User: My target is trypsin from Drosophila, a member of the serine protease family, and I have a 70-residue minibinder for it. What is the site like?

Target sequence: MRLYIWLCLLLFNWTSVVLSKVYKFQINTKTVPNKRQWTRSTHDDLGGWLVRIVNGNGHFACCGAYISPLLVVTSANCIEPYRNNLADASAEGIAMLDGEDNFSFIETVYIPDQFKVTKNLMDIAVIRLRRPIKGKMTEFIKLCEQEINDSMMMTSFGWGYSSFSIQDPSLDPRNSTVPVQNIDMCKQKFAKYRRVTISKSVFCVTHPTDRRQCLYDPGCPLVWNNQLCGIVSIDSTCVDPSKPGVYTNINQVRQFIDKIDEEVRASAG

Starting binder: MARRLTEEELDELERELERVKRDSPDDPKAQEFYRDLIFLYKAVILADDDEQFALYQAYRRLVEEYDRYR

Predicted complex (target, then binder):
């Protein structure tokens, strides 16, 4: 009898772990956001799952990855502070044909209850789009199935907004290769920063030493073997060798993403 | 004056963030203060000793500006 009580408490606690904060976005106008046409050359070296979150004026807010018809994943650190400043916010895909709609308005943002701005625990957000992003080259990225280890070389994607403090959305996205850093070395390098925690939900990479090669935009994907393994978490460490790049470990937040995906699929009918 | 922040000063940064966050749901300008304080908070906690106090002073000035707004 007492064993069943403990089992019930464990099951109850498990369901509490998947609770989320929900932010509903409004479309306040009938206007279509300012579009940017990406050059065709940007498609050849990039995944059709690379996404840019912009406001109604076309200004960059966050980077992200397209994982299913209505879902983009990004950083909670990035999107949560902007929640009321992103009226008419949209997700723009990089896969384009001239004259096609390559965007969708944001409907809802889901953030784990465990997330706090002052911590790097569960730094993930799931964005529900109002409609699928159109485009011939648009595609979804599969979530990482591999445990992260320090022998891996990952591919980072982004525009370099954080490196240049540039808000010009006309810059084409790029990619770069970065090595995964040993987690104990990463913890050592952050140990002197008493309010910075390298939790189980993150992993680290070595930044490029050249600012122009740093593609560390907030919420941008880190990819291995065509699978999404990371999302930029701490976005102010670029080009500083004493501060490794920190990415949300997708394997450690997978339950949260999968639960939202199931709920959205059910409601989209 | 290059120095490290005390634990009390770091606690103050976090308390001020939470206070401004609580004010922000129905006030767009308070939300802009919250966003800017978050960016400064991150800069402070990742700063080396020779920059940290100057960034903390910038954070404190922004909190004072928020208090005059509210």
């Amino acid at each position: 009898m007492r064993l069943y009580i403990w089992l019930c408490l464990l099951l109850f606690n498990w369901t509490s772990v998947v609770l989320s904060k929900v932010y509903k976005f409004q479309i306040n106008t009938k206007t279509v956001p300012n579009k940017r046409q990406w050059t065709r050359s940007t498609h050849d070296d990039l995944g059709g799952w690379l996404v840019r979150i912009v406001n109604g004026n076309g200004h960059f807010a966050c980077c992200g990855a397209y994982i299913s018809p209505l879902l983009v994943v990004t950083s909670a650190n990035c999107i949560e502070p902007y929640r009321n400043n992103l009226a008419d916010a949209s997700a723009e895909g990089i896969a384009m044909l001239d004259g096609e709609d390559n965007f969708s308005f944001i409907e809802t943002v889901y953030i784990p209850d465990q997330f706090k701005v002052t911590k790097n625990l569960m730094d993930i957000a799931v964005i529900r789009l109002r409609r699928p992003i159109k485009g011939k080259m648009t595609e979804f990225i599969k979530l990482c199935e591999q445990e992260i280890n320090d022998s891996m070389m990952m591919t980072s994607f982004g525009w370099g907004y954080s490196s240049f403090s540039i808000q010009d959305p006309s810059l084409d996205p790029r990619n770069s290769t970065v090595p995964v850093q040993n987690i104990d070395m990463c913890k050592q390098k952050f140990a002197k920063y008493r309010r910075v925690t390298i939790s189980k939900s993150v992993f680290c990479v070595t930044h490029p030493t050249d600012r122009r090669q740093c593609l560390y935009d907030p919420g941008c994907p880190l990819v291995w073997n065509n699978q999404l393994c990371g999302i930029v978490s701490i976005d102010s460490t670029c080009v500083d060798p004493s501060k490794p790049g920190v990415y949300t470990n997708i394997n450690q937040v997978r339950q949260f993403i999968d639960k939202i995906d199931e709920e959205v699929r059910a409601s989209a009918g | 004056m290059a120095r490290r922040l005390t634990e009390e000063e770091l606690d103050e940064l976090e308390r001020e963030l939470e206070r401004v966050k609580r004010d922000s749901p129905d006030d767009p300008k308070a939300q802009e203060f919250y966003r800017d304080l978050i960016f400064l908070y991150k800069a402070v906690i990742l700063a080396d000793d020779d920059e940290q106090f100057a960034l903390y002073q910038a954070y404190r000035r922004l909190v004072e500006e928020y208090d005059r707004y509210r």

Expert: The site combines loops and short helical stretches. The binder's first helix presents acidic side chains to target Arg194 and Arg195, while its second runs from target Pro81 and Tyr82 to Phe190 and Val196. All structures and binding changes here are computational predictions, not measurements.

User: What happens with Leu10 to Phe and Leu17 to Gln?

Expert: Predicted binding is unchanged, so the parent sequence, meaning the best design so far, stays. In the first helix, binder Leu10 rests against target Arg195, and the larger Phe also reaches Arg194. Position 17 only grazes target Thr118 with either residue. Elsewhere, binder Leu5 loses its backbone hydrogen bond to target Arg194 and binder Leu46 leaves target Val196, so gains and losses may cancel.

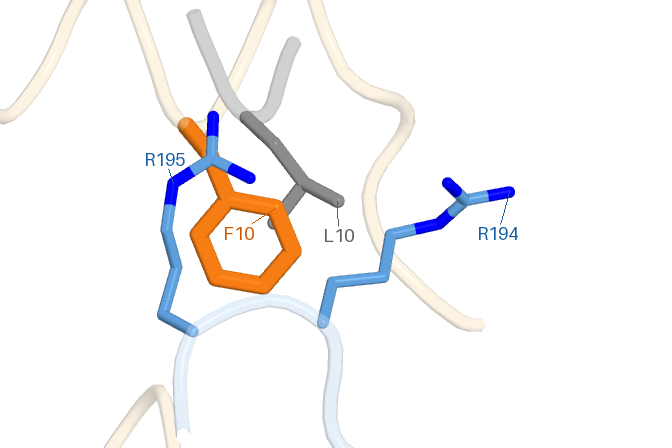
Leu10 to Phe, with the old side chain gray, the new one orange, and target Arg194 and Arg195 blue. Dashes in these pictures mark polar contacts in a single prediction; the text follows the consensus of the predictions, so the two can differ.

User: What about Glu7 to Phe?

Expert: This greatly reduces predicted binding, and the candidate is dropped. Binder Glu7, in the first helix, forms salt bridges with target Arg194 and Arg195. The candidate cannot be placed reliably, so its contacts are unknown, but a likely cause is that Phe has no negative charge to offer those arginines.

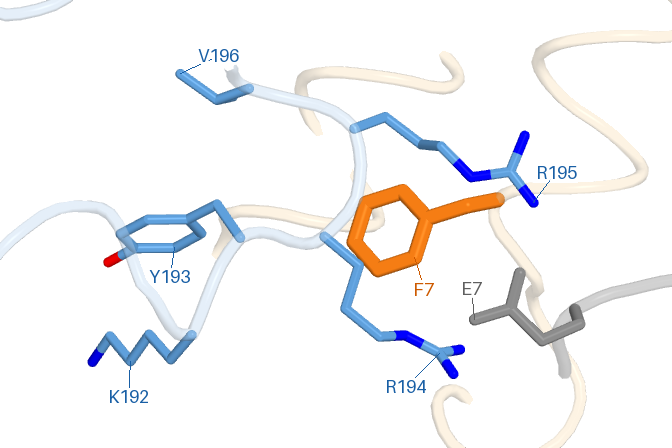
Glu7 to Phe, laid onto the parent's pose beside target Arg194 and Arg195.

User: And Glu7 to Asp with Gln31 to Met?

Expert: Predicted binding holds level, and neither mutation is kept. Binder Asp7 loses Glu's packing against target Arg194 but preserves the salt bridges and the backbone hydrogen bond to target Arg195. Alongside the Phe result, this suggests that charge matters more than length here. In the second helix, binder Met31 lies against target Pro81, whereas Gln met Asn84.

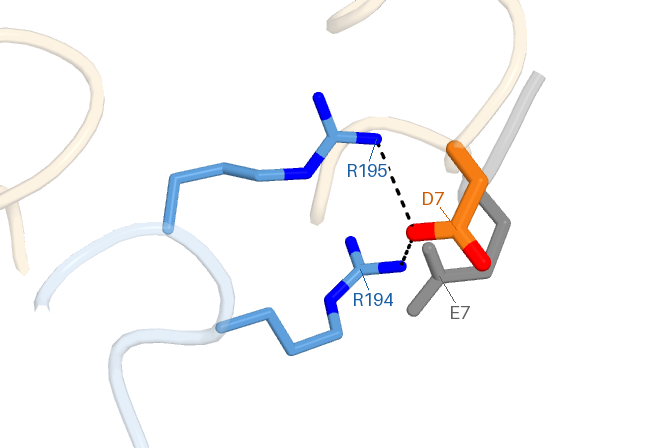
Glu7 to Asp, with target Arg194 and Arg195.

User: How do Leu17 to Val and Leu46 to Met fare?

Expert: They leave predicted binding unchanged, and the parent sequence stands. Binder Leu46, at the end of the second helix, nestles against target Phe190, Val196 and Lys243. Met packs against target Phe190 and Ile234 and retains the backbone hydrogen bond to Lys243, so this patch seems to accept another hydrophobic residue of similar size. Binder Val17 merely brushes target Val117.

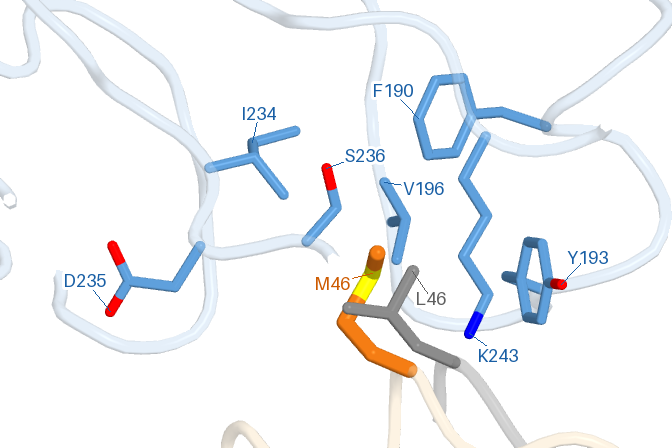
Leu46 to Met among target Phe190, Val196, Ile234 and Lys243.

User: What do Glu32 to Leu and Leu46 to Lys do?

Expert: Predicted binding is sharply reduced, so both are discarded. No dependable pose emerges. In the parent sequence, binder Glu32 hardly reaches target Asn85, which makes position 46 the likelier culprit: Lys would bring a positive charge to a hydrophobic patch beside target Lys243. Neither mutation is tested alone, however.

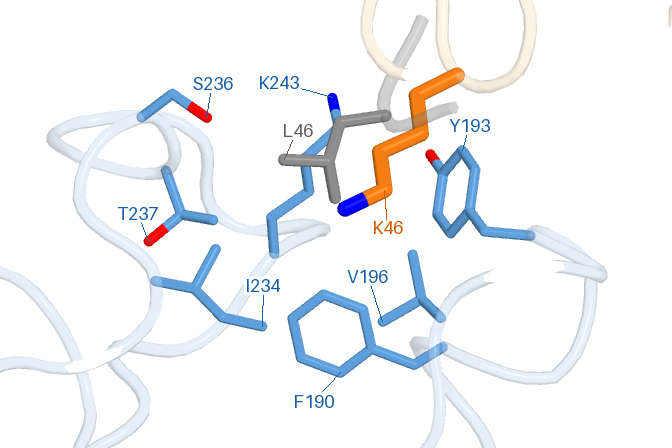
Leu46 to Lys, overlaid on the parent's pose near target Phe190, Val196 and Lys243.

User: How about Asp11 to Glu with Glu32 to Asn?

Expert: The pair brings a large reduction in predicted binding and is not kept. Binder Asp11, in the first helix, makes a salt bridge with target Arg195, and the candidate has no trustworthy pose to compare. Glu preserves the charge, though its extra length might fit poorly. Alternatively, binder Glu32 may matter more than its marginal contact suggests, since both candidates replacing it fare badly.

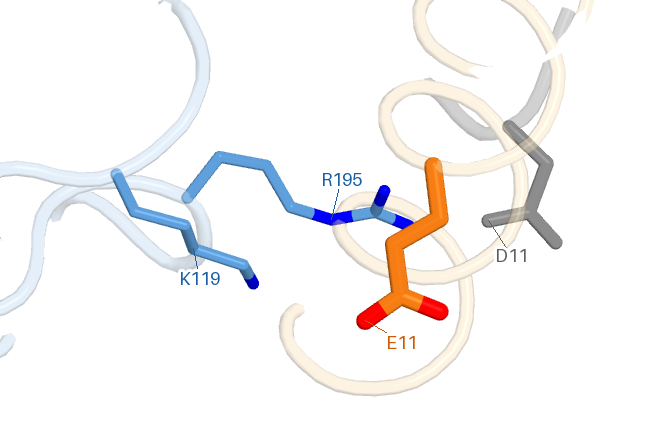
Asp11 to Glu, placed on the parent's pose with target Lys119 and Arg195.

User: What follows from Glu14 to Arg and Arg35 to Lys?

Expert: Predicted binding is greatly reduced, and the parent sequence remains. In the first helix, binder Glu14 touches target Thr118 and pairs with Arg195; in the second, binder Arg35 leans on target Tyr82. The candidate's placement is uncertain. Reversing the charge beside target Arg195 plausibly causes repulsion, but a contribution from binder Lys35 cannot be excluded.

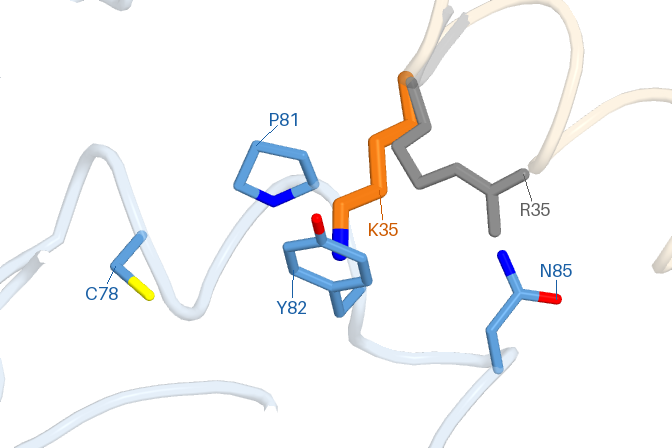
Arg35 to Lys, superimposed on the parent's pose near target Pro81 and Tyr82.

User: And Gln31 to Asn?

Expert: Predicted binding is improved, and this candidate becomes the parent sequence. Binder Gln31 packs against target Asn84, while the shorter Asn only skims Pro81, Asn84 and Asn85. A compact polar side chain may be easier to accommodate here than Gln or Met, though the contacts do not clearly explain the gain. Elsewhere, binder Arg4 replaces Glu7 in packing against target Arg194.

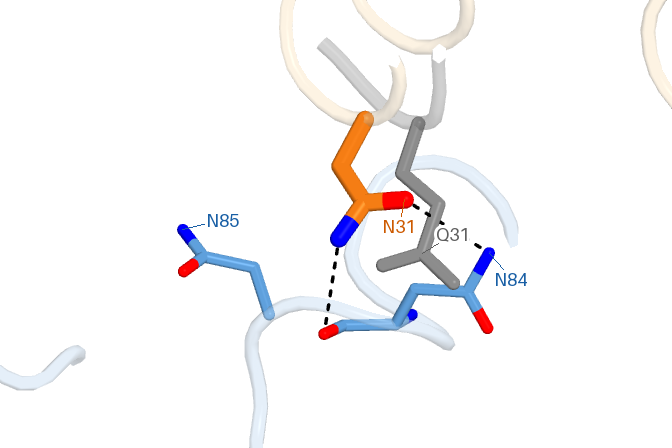
Gln31 to Asn near target Asn84 and Asn85, with the old binder laid onto the new pose.

User: What does Leu5 to Arg do?

Expert: It reduces predicted binding, so Leu stays. In the binder's opening loop, Leu5 makes a backbone hydrogen bond to target Arg194. Arg5 finds no lasting contact, the pose moves, and binder Arg4 also loses its packing there. An added positive charge near the target's arginines may push this loop away.

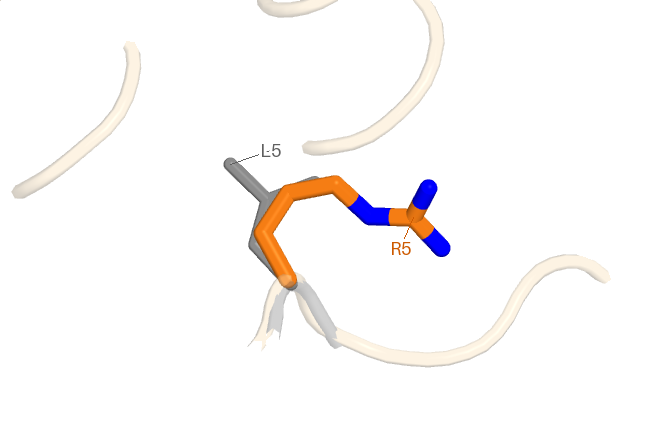
Leu5 to Arg, with the old binder laid onto the new pose and no target residue close enough to draw.

User: What about Ala47 to Gly and Ala54 to Gly?

Expert: There is no real change in predicted binding, and neither is adopted. Binder position 47, in a loop, just grazes target Tyr193 either way, and position 54, in the third helix, has no persistent target contact. Although the pose shifts, these methyl groups apparently add little to the interface.

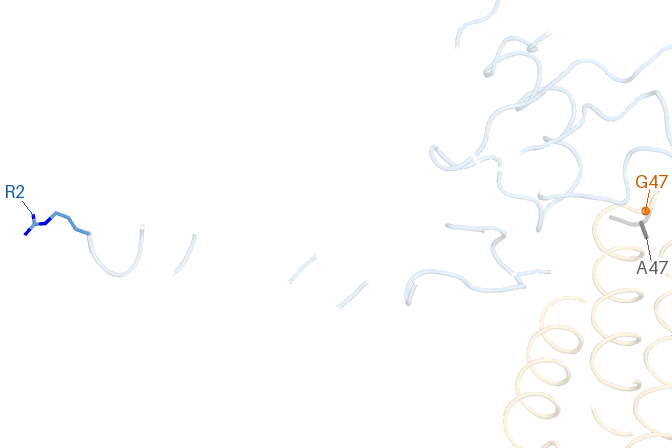
Ala47 to Gly, with target Arg2.

User: How does Phe39 to Tyr fare?

Expert: Predicted binding is unchanged, so Phe is retained. Binder Phe39, in the second helix, touches target Tyr82 in the starting design but has no stable partner in the current parent sequence. Tyr, with its added hydroxyl, reaches target Asp235 and Ser236. New contact alone evidently does not guarantee a gain.

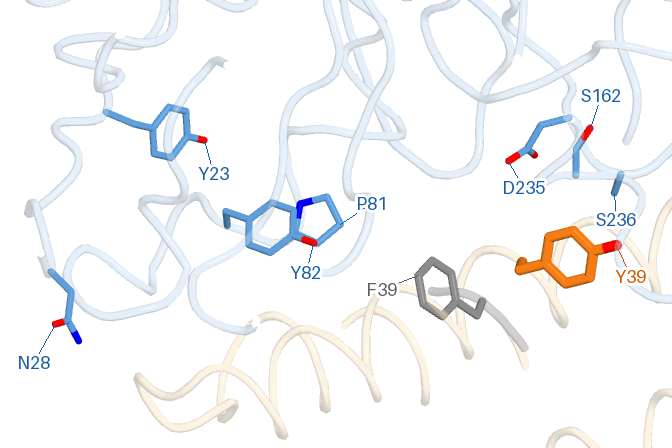
Phe39 to Tyr, with target Tyr82, Asp235 and Ser236.

User: And Arg35 to Tyr with Glu51 to Gln?

Expert: Predicted binding stays about the same, and the parent sequence holds. Binder Arg35 lies against target Pro81 and Tyr82, whereas Tyr packs against and hydrogen-bonds to Tyr82 alone, possibly an even trade. Binder Ser24 also gains a hydrogen bond to target Arg83. Binder position 51, in a loop, has no steady partner before or after.

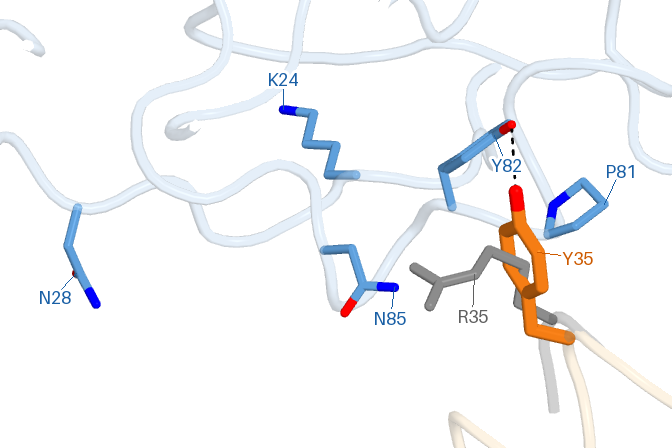
Arg35 to Tyr beside target Pro81 and Tyr82.

User: What happens with Lys21 to Arg and Pro25 to Asn?

Expert: Together they improve predicted binding, and both enter the parent sequence. In the first helix, binder Lys21 forms a salt bridge with target Glu80 and contacts Arg83 through packing and a backbone hydrogen bond. Arg keeps the bridge and packing, but lacks that hydrogen bond here and sits near Arg83's like charge. Binder Asn25 lightly touches target Asn84, where Pro had no regular contact. The pose shifts, perhaps because removing proline relaxes the helix, but the contacts offer no clear explanation and neither mutation can be credited alone.

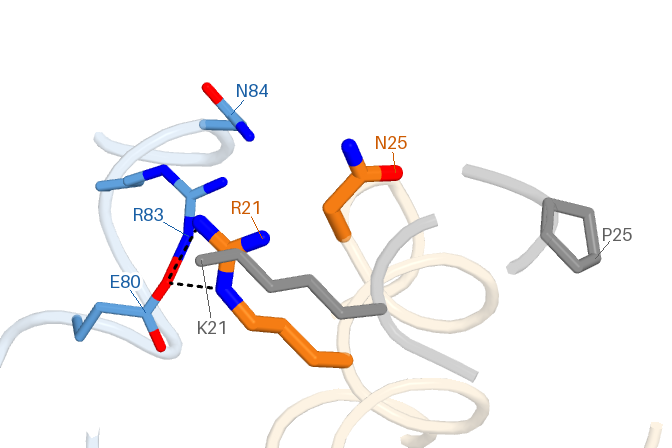
Lys21 to Arg and Pro25 to Asn, with target Glu80, Arg83 and Asn84.

User: How about Ile38 to Arg?

Expert: It leaves predicted binding unchanged and is not carried forward. Binder Ile38, in the second helix, sits against target Pro81 and Val117. Arg maintains that packing while adding hydrogen bonding to target Asn77 and a salt bridge to Glu80. The cost of stripping water from a charged, flexible side chain and fixing it in place may offset those additions.

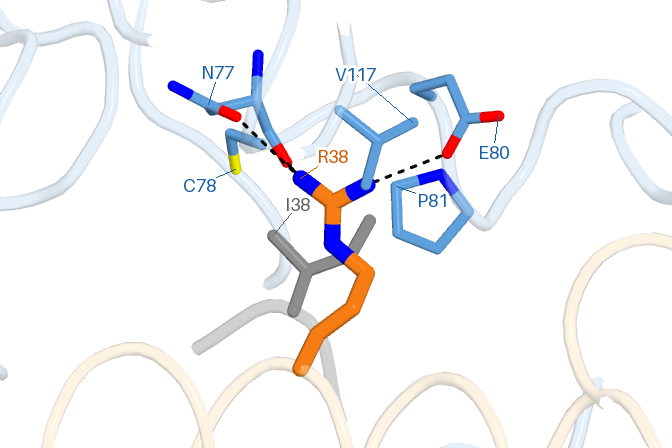
Ile38 to Arg among target Asn77, Glu80, Pro81 and Val117.

User: What do Arg4 to Trp and Arg35 to Ile do?

Expert: Predicted binding is improved, making this the parent sequence. Binder Arg4 hydrogen-bonds to the backbone of target Lys192 but sits near positively charged Arg194; Trp instead lies against target Lys192 and Tyr193. Binder Ile35 covers target Pro81 and Tyr82, where Arg now reaches only Pro81. As the pose adjusts, binder Glu7 gains packing with target Arg194, and binder Asp48 with target Tyr193. Less repulsion and more nonpolar contact could both help, but their shares cannot be separated.

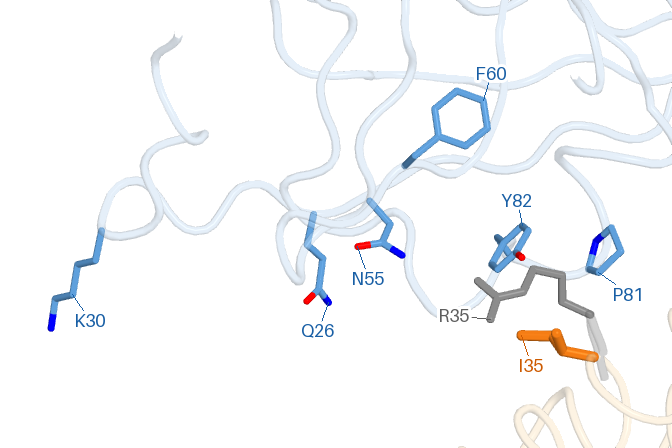
Arg35 to Ile, with target Pro81 and Tyr82.

User: Which design is best overall?

Expert: That last candidate, whose predicted binding is greatly improved over the start, with a confidently modelled interface. It carries Arg4 to Trp, Lys21 to Arg, Pro25 to Asn, Gln31 to Asn and Arg35 to Ile.

Final binder: MARWLTEEELDELERELERVRRDSNDDPKANEFYIDLIFLYKAVILADDDEQFALYQAYRRLVEEYDRYR

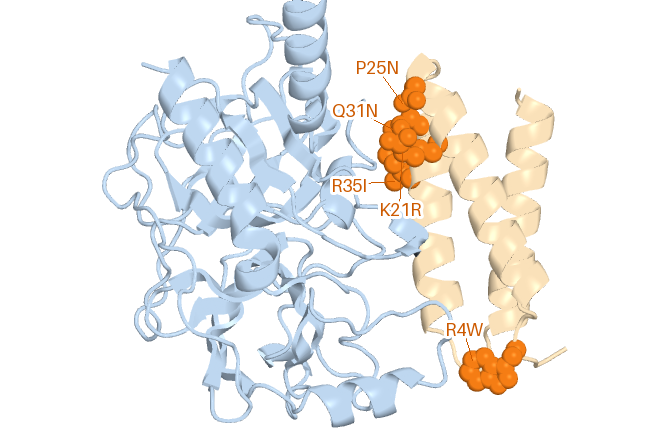
The final complex, with the target pale blue, the binder pale orange, and side chains that differ from the start as orange spheres.

User: What does this target want from a binder?

Expert: The predictions favor acidic residues at binder positions 7, 11 and 14, facing target Arg194 and Arg195, with either Glu or Asp at 7. They also favor hydrophobic packing: binder Ile45 against target Arg195 and Val196, Leu or Met at 46 against target Phe190, and binder Ile38 against target Pro81 and Val117, where Arg is tolerated too. Binder Trp4, by target Tyr193, and Ile35, by target Tyr82, are favored as a pair.

Around target Glu80 to Asn84, the preference is largely polar. Binder Asn31 helps on its own and, in the final model, hydrogen-bonds to the backbone of target Pro81. Binder Arg21, paired with target Glu80, is favored together with Asn25.

The predictions argue against replacing the acid at binder position 7 with an aromatic ring, or placing Arg at 5. With less certainty, because the mutations come in pairs, they also discourage positive charge at 14 or 46, lengthening Asp11, and replacing Glu32.